Q: The target is 5-formyltetrahydrofolate cyclo-ligase from unclassified Candidatus Omnitrophota.

Target sequence: MKHKIRKEIKRKFKAYSTLEKTRKSAIIRDKLFNEEEFKKAKVVMFYVSLKDEVDTYHMIDEALKAGKRVCVPVILKEEKRLIAGEIHNRFEDLESQHFGIYQPRQDRAKEVPLDDIDLVVVPGVAFDKKNIRLGRGHGYYDRFLSGLPRATKAFGLAFDFQIVEDLPQDPHDIPVWKIVSG

Starting minibinder: MDEIVEEFKGLTPDEQIVFLNLLYYGELPEEKPEEFIKVVEKMVEEMKKRGNPYAKVGEEILKILQ

Here is the predicted structure of the unmutated complex.
């Protein structure tokens, strides 16, 4: 079931032009930046967007320009978990493992404690009307979200076609607070 | 080639930097041919000509390519 949904969404992305992704990512950025919870947030975690995700590079630049502290995922493969690594300039602080995959430089990243994060912006392959998120299948974000303080809000970003009627739900799936879509 | 630059010209200032992000980080092959670099140069020059406040971010992307 989950594999079927992931495959269907990937198929829809193949027909989705760079121009359409551009326009919709800009709309979604405007919606997110107008959310009261986002405006209030001083420390924000963003995912670093991949090919078939809403662009967050511009959001990261704009959040930093606005004086927010920004952190991004650092994958600790040996521990099978994410931590939040603070950045100040994506061109200086992020490094490419392979084109399309960027993460904080190990010698520069400072871990931000989960209690200090006001808001988390999360990716997904799909979301449903109950705010359930379908990820790529590795469980990193589900584990990360389960460790957040209850007051910390997670926002999912999605193009409209990534929002489906119902997703299969596992007991450990953590719903997002809100889906910002366009 | 010139068609993509013409479409780029019609984008808002915010959209122009999002478009560059998507081209560089997501939509193109891992290897960036010289022809791609020239297209990005034209896009950044267009951003500068219109006074796009994000033109400096475009220049940073271009530096990585060169």

All structures and changes in binding here are computational predictions, not measurements.

How does p.Asp14His, in the binder's second helix, fare?

A: It scores below the starting design. Binder Asp14 forms a salt bridge with target Arg29, though it also lies near the like-charged target Asp30. Histidine instead hydrogen-bonds to target His58, which apparently does not make up for the lost charge pairing.

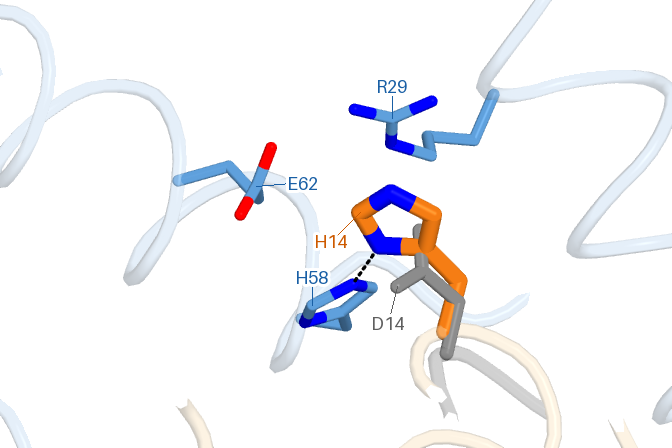
Close-up of p.Asp14His, with the old side chain in gray, the new one in orange, and target Arg29, His58 and Glu62 in blue. Dashes in these pictures mark polar contacts in a single prediction; some don't hold up in repeat predictions, and the text doesn't count them.

Q: What about p.Leu11Arg, in the loop before that helix?

A: It is predicted to be very damaging. Binder Leu11 makes a hydrophobic contact with target Leu19, whereas the arginine variant cannot be placed reliably on the target. A long, charged side chain is probably a poor partner for that leucine.

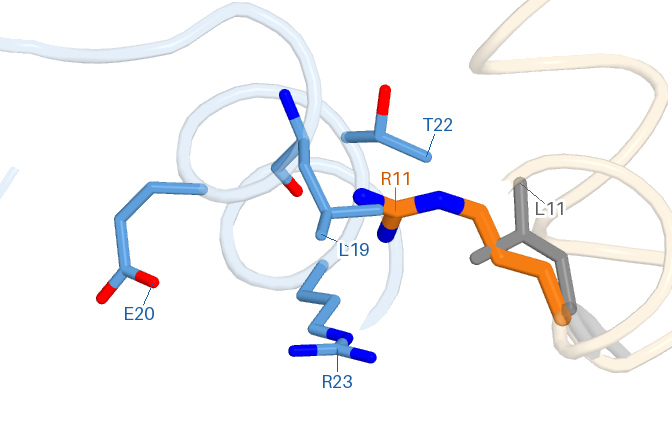
The p.Leu11Arg variant laid onto the earlier pose, with target Leu19, Glu20, Thr22 and Arg23.

Q: And p.Glu27Phe, in the loop after the helix?

A: This variant is far inferior by the score. Binder Glu27 only grazes target Lys51, yet with phenylalanine the binding arrangement becomes uncertain. A bulky, nonpolar ring may be ill suited to this polar edge of the site.

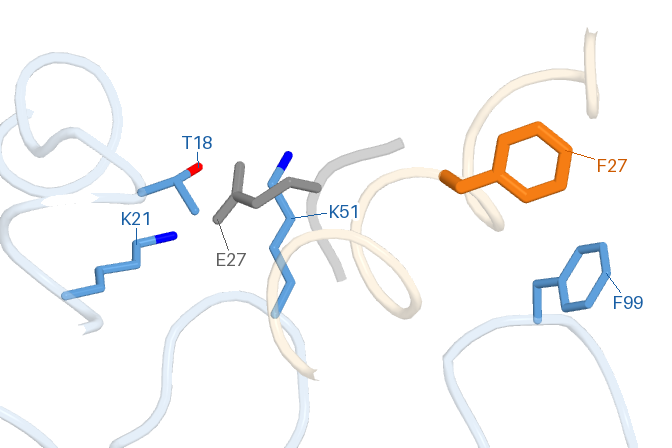
The p.Glu27Phe variant overlaid on the earlier pose, with target Thr18, Lys21, Lys51 and Phe99.

Q: What does p.Glu60Phe do in the fourth helix?

A: It is predicted to diminish binding sharply. Both the old glutamate and the new phenylalanine rest against target Phe91. Pairing aromatic rings might seem attractive, and the contacts do not explain the loss.

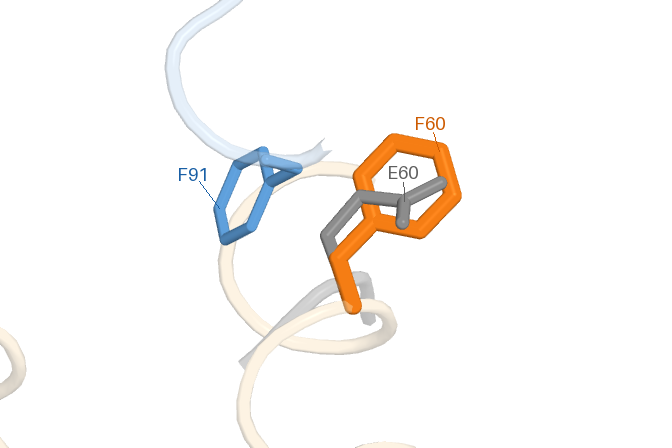
Close-up of p.Glu60Phe beside target Phe91.

Q: How does the loop substitution p.Lys32Arg compare?

A: It scores about level with the starting design and is not kept. Neither side chain holds a lasting contact with the target, and the positive charge is preserved. Elsewhere, binder Glu27 settles against target Lys51, without evident benefit.

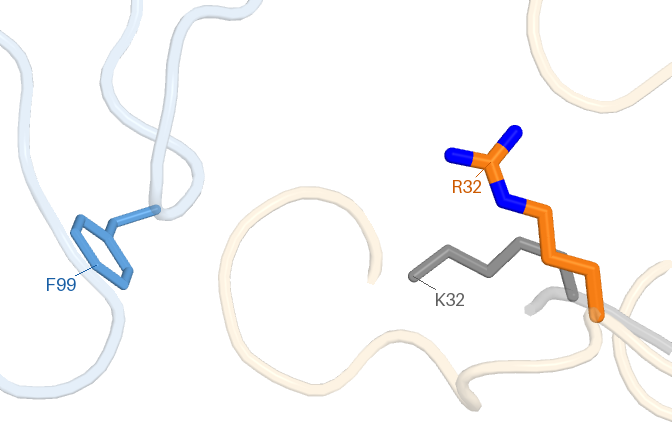
Close-up of p.Lys32Arg with target Phe99.

Q: And p.Lys32Gly at the same position?

A: That scores far below the starting design. Like lysine, glycine has no stable target contact, but the binder shifts on the target. Since arginine is tolerated, glycine's flexibility may be loosening a loop that helps position the binding surface.

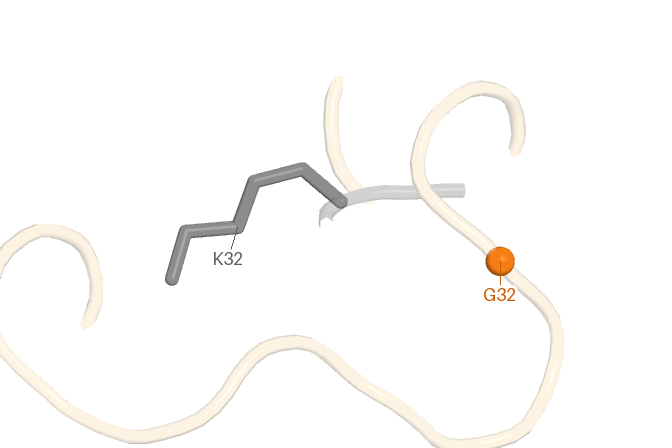
Close-up of p.Lys32Gly, with the old binder laid onto the new pose and no target residue near enough to draw.

Q: What comes of reversing a charge with p.Glu27Arg?

A: It is predicted to diminish binding. The glutamate's faint contact with target Lys51 disappears, and arginine finds no consistent partner. A positive charge may be unwelcome near that lysine, although it costs less than phenylalanine does.

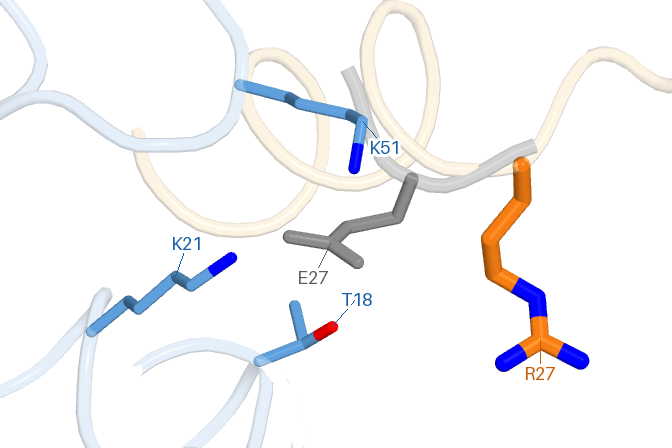
Close-up of p.Glu27Arg with target Thr18, Lys21 and Lys51.

Q: How does p.Leu11His turn out?

A: It is far inferior by the score. Leucine's contact with target Leu19 gives way to a complex with no dependable geometry. Histidine is shorter than arginine and mostly neutral, which suggests that losing the hydrophobic fit matters more than adding a charge.

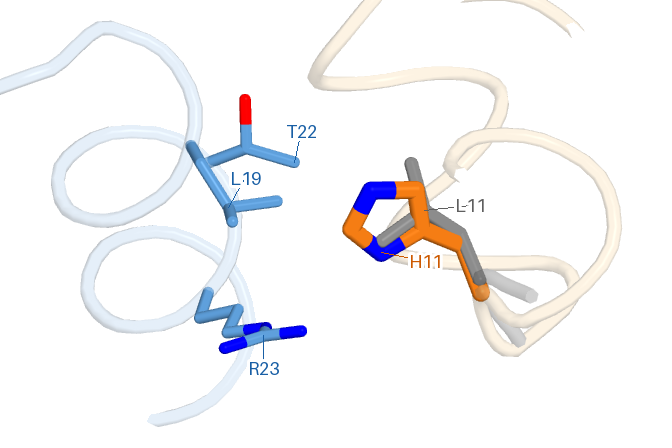
Close-up of p.Leu11His with target Leu19, Thr22 and Arg23.

Q: What about shortening the side chain with p.Glu27Asp?

A: It is predicted to be tolerated, scoring about the same, so the starting design stays. Aspartate trades the light touch on target Lys51 for a hydrogen bond to target Thr18. Taken with phenylalanine and arginine, this suggests that the position prefers an acidic residue.

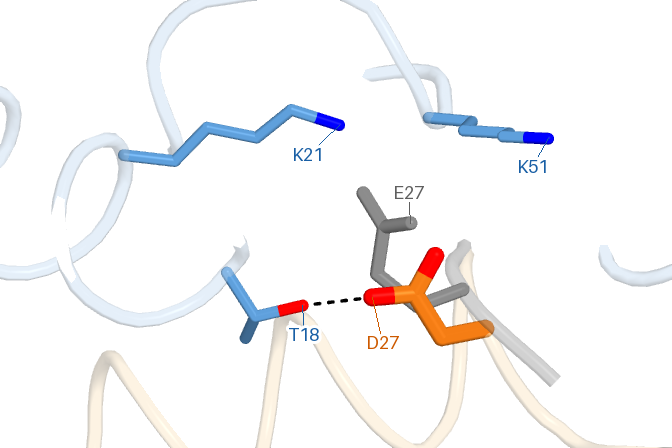
Close-up of p.Glu27Asp with target Thr18, Lys21 and Lys51.

Q: Back in the second helix, what does p.Asp14Leu do?

A: It is predicted to be severely damaging. Leucine cannot reproduce aspartate's salt bridge to target Arg29, and no trustworthy placement of the binder emerges. Histidine, which can still hydrogen-bond, loses less, so polarity seems to matter here.

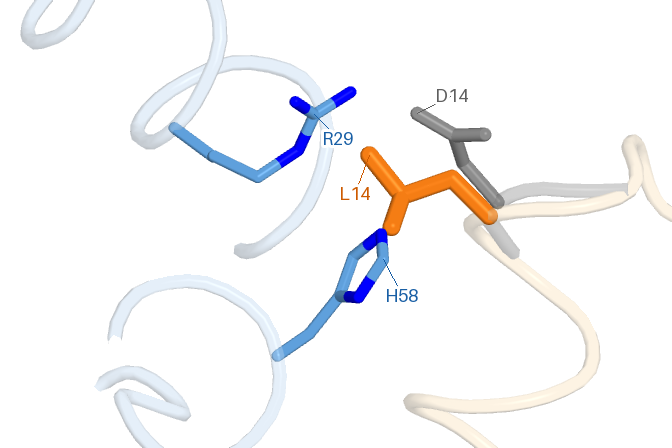
The p.Asp14Leu variant laid onto the earlier pose, with target Arg29 and His58.

Q: And p.Val18Ile, a turn further along?

A: It is predicted to boost binding, and this variant becomes the best design so far. Binder Val18 sits against target Thr22, Asp55 and His58. Isoleucine keeps those contacts and also reaches target Ser25 and Ala26. Its extra carbon probably fills spare room beside the target helix while preserving valine's branched, nonpolar character.

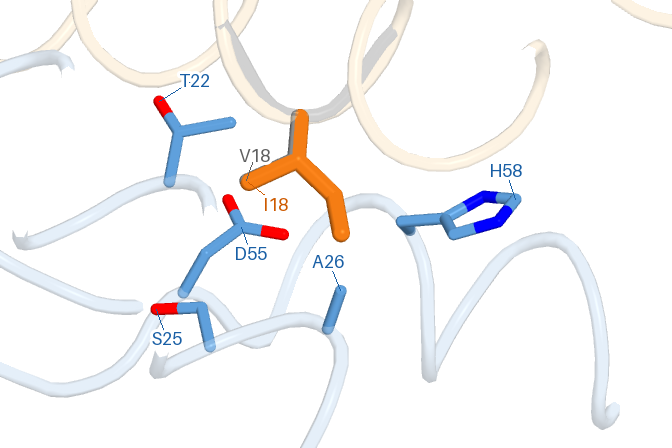
Close-up of p.Val18Ile with target Thr22, Ser25, Ala26, Asp55 and His58.

Q: Starting from that design, how does p.Ile18Asn fare?

A: It scores far below the best design so far. Where isoleucine spans the surface from target Thr22 to His58, asparagine leaves the binder's position unresolved. The side chains are broadly similar in size, so the loss of nonpolar packing is a likely cause.

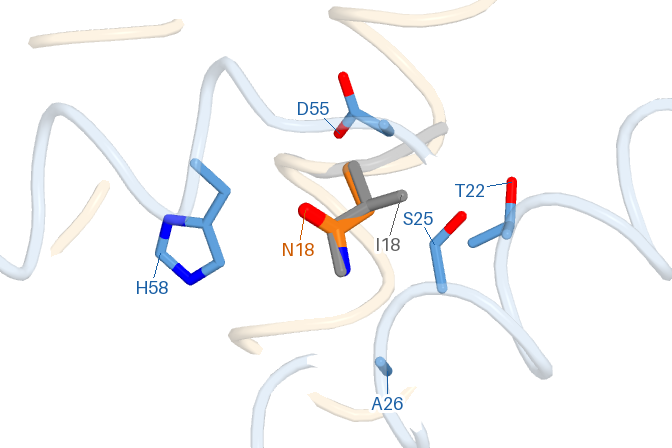
Close-up of p.Ile18Asn with target Thr22, Ser25, Ala26, Asp55 and His58.

Q: What about a ring there, with p.Ile18His?

A: It is predicted to diminish binding greatly. Histidine retains contact with target Ser25, Ala26, Asp55 and His58, reaches Arg29 and hydrogen-bonds to Asp55, but loses Thr22. Binder Asn21 also gains packing and a hydrogen bond with target Asp55, while binder Leu22 parts from target Thr18. The added polar contacts apparently cannot replace isoleucine's hydrophobic fit.

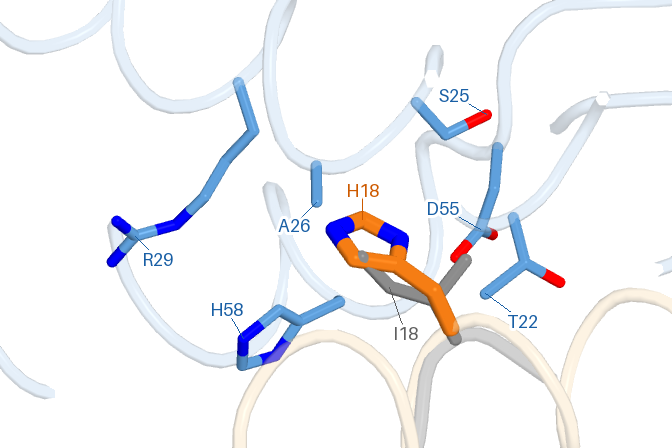
Close-up of p.Ile18His with target Thr22, Ser25, Ala26, Arg29, Asp55 and His58.

Q: What is the effect of p.Ile61Gly in the fourth helix?

A: By the score, it is greatly inferior. Binder Ile61 lies against target Phe91, and without its side chain the complex is no longer predicted with confidence. Glycine removes hydrophobic cover from that ring and may also destabilize the helix.

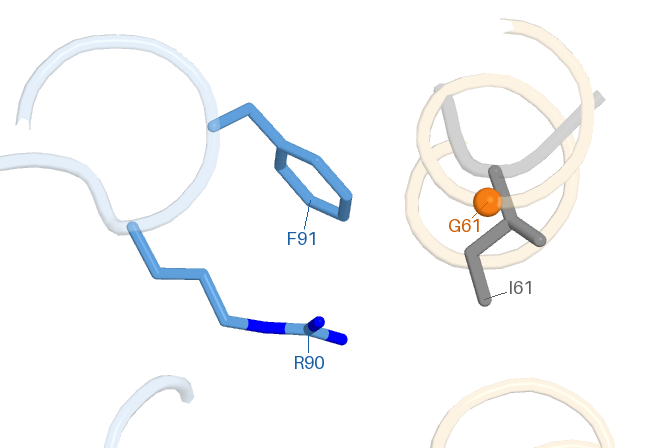
The p.Ile61Gly variant overlaid on the earlier pose, with target Arg90 and Phe91.

Q: How does an acidic residue do, in p.Leu11Glu?

A: It is predicted to be highly damaging. In the best design so far, binder Leu11 only brushes target Leu19, Thr22 and Arg23, yet glutamate leaves no reliable binding arrangement. Arginine, histidine and glutamate all fare badly, so leucine may support the binder's own fold as well as the interface.

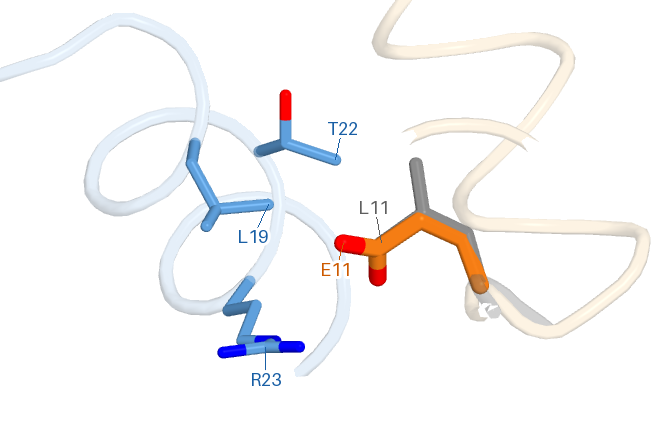
The p.Leu11Glu variant laid onto the earlier pose, with target Leu19, Thr22 and Arg23.

Q: What about p.Gly26Arg, at the end of the second helix?

A: It scores about the same and is not carried forward. Glycine skims target Lys51, whereas arginine hydrogen-bonds to target Thr18. Binder Tyr25 gains a hydrogen bond to target Tyr57, but binder Tyr54 loses its packing against target Glu62. Binder Asp14 exchanges a like-charged neighbor, target Asp30, for another, Glu62. These gains and losses may cancel.

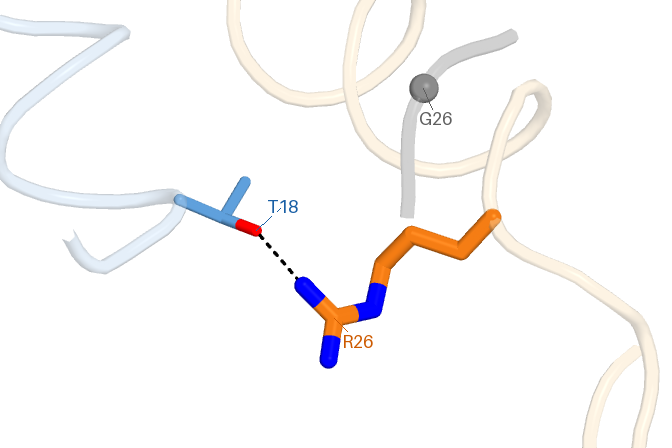
Close-up of p.Gly26Arg with target Thr18, the old binder laid onto the new pose.

Q: And p.Gly26His?

A: It is predicted to be advantageous, and joins Ile18 in the best design so far. In place of glycine's marginal contact with target Lys51, histidine lies against target Leu50 and Lys51 and hydrogen-bonds to the backbone of Ser49. Binder Glu15 also gains contact with target Arg23, and binder Glu27 hydrogen-bonds to target Thr18. The compact polar ring seems to suit this target loop, which arginine does not engage.

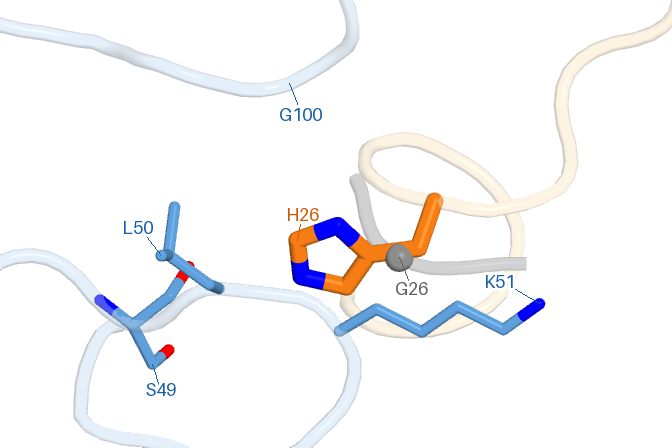
Close-up of p.Gly26His with target Ser49, Leu50, Lys51 and Gly100.

Q: What does p.Asn52Ser do, in the loop before the fourth helix?

A: It is predicted to be tolerated but brings no clear gain, so asparagine stays. Neither residue makes persistent contact with the target. Binder Asp14 loses its packing against target His58, with little apparent consequence.

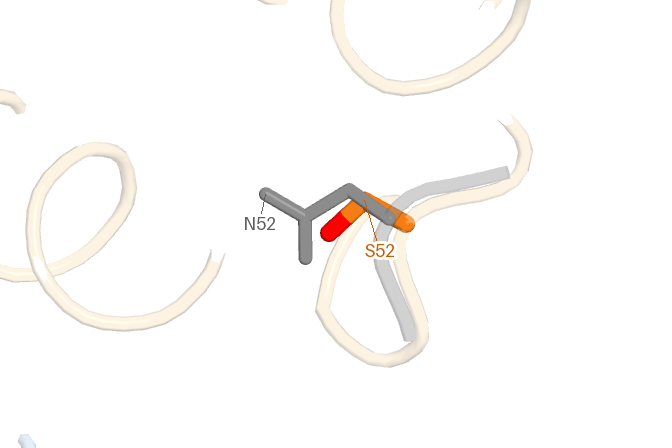
Close-up of p.Asn52Ser, with no target residue near enough to draw.

Q: Which design is best overall?

A: The one carrying p.Val18Ile and p.Gly26His. It scores far above the starting design, and its interface is predicted with confidence.

Final sequence: MDEIVEEFKGLTPDEQIIFLNLLYYHELPEEKPEEFIKVVEKMVEEMKKRGNPYAKVGEEILKILQ

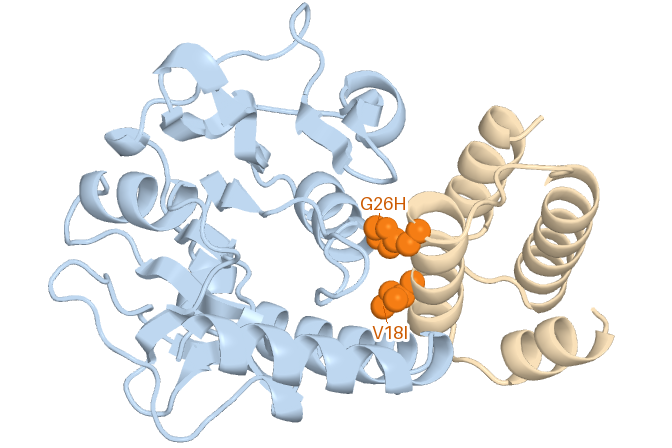
The whole final complex, with the target in pale blue, the binder in pale orange, and the substituted side chains Ile18 and His26 as orange spheres.

Q: What does this target want from a binder?

A: The predictions favor an interface built around the binder's second helix. At position 18, isoleucine is preferred to valine, reaching target Ser25 and Ala26. Nearby, binder Phe19 and Leu22 cover the target helix around Thr18 and Thr22, while binder Asn21 and Tyr25 meet target Tyr57 and hydrogen-bond to Arg90, though no variant tests those binder positions. At position 26, histidine is favored against the target loop from Ser49 to Lys51.

In the fourth helix, binder Val57, Glu60, Ile61 and Ile64 gather around target Phe91, and the predictions favor keeping glutamate at 60 and hydrophobic bulk at 61. Elsewhere on the binder, they favor leucine at 11, aspartate at 14 and an acidic residue at 27.

They argue against polar or charged replacements at 11, polar ones at 18, leucine or histidine at 14, phenylalanine at 27 or 60, arginine at 27, and glycine at 32 or 61. Extra hydrogen bonds alone do not ensure better predicted binding, and even residues with little or no target contact can be costly to change.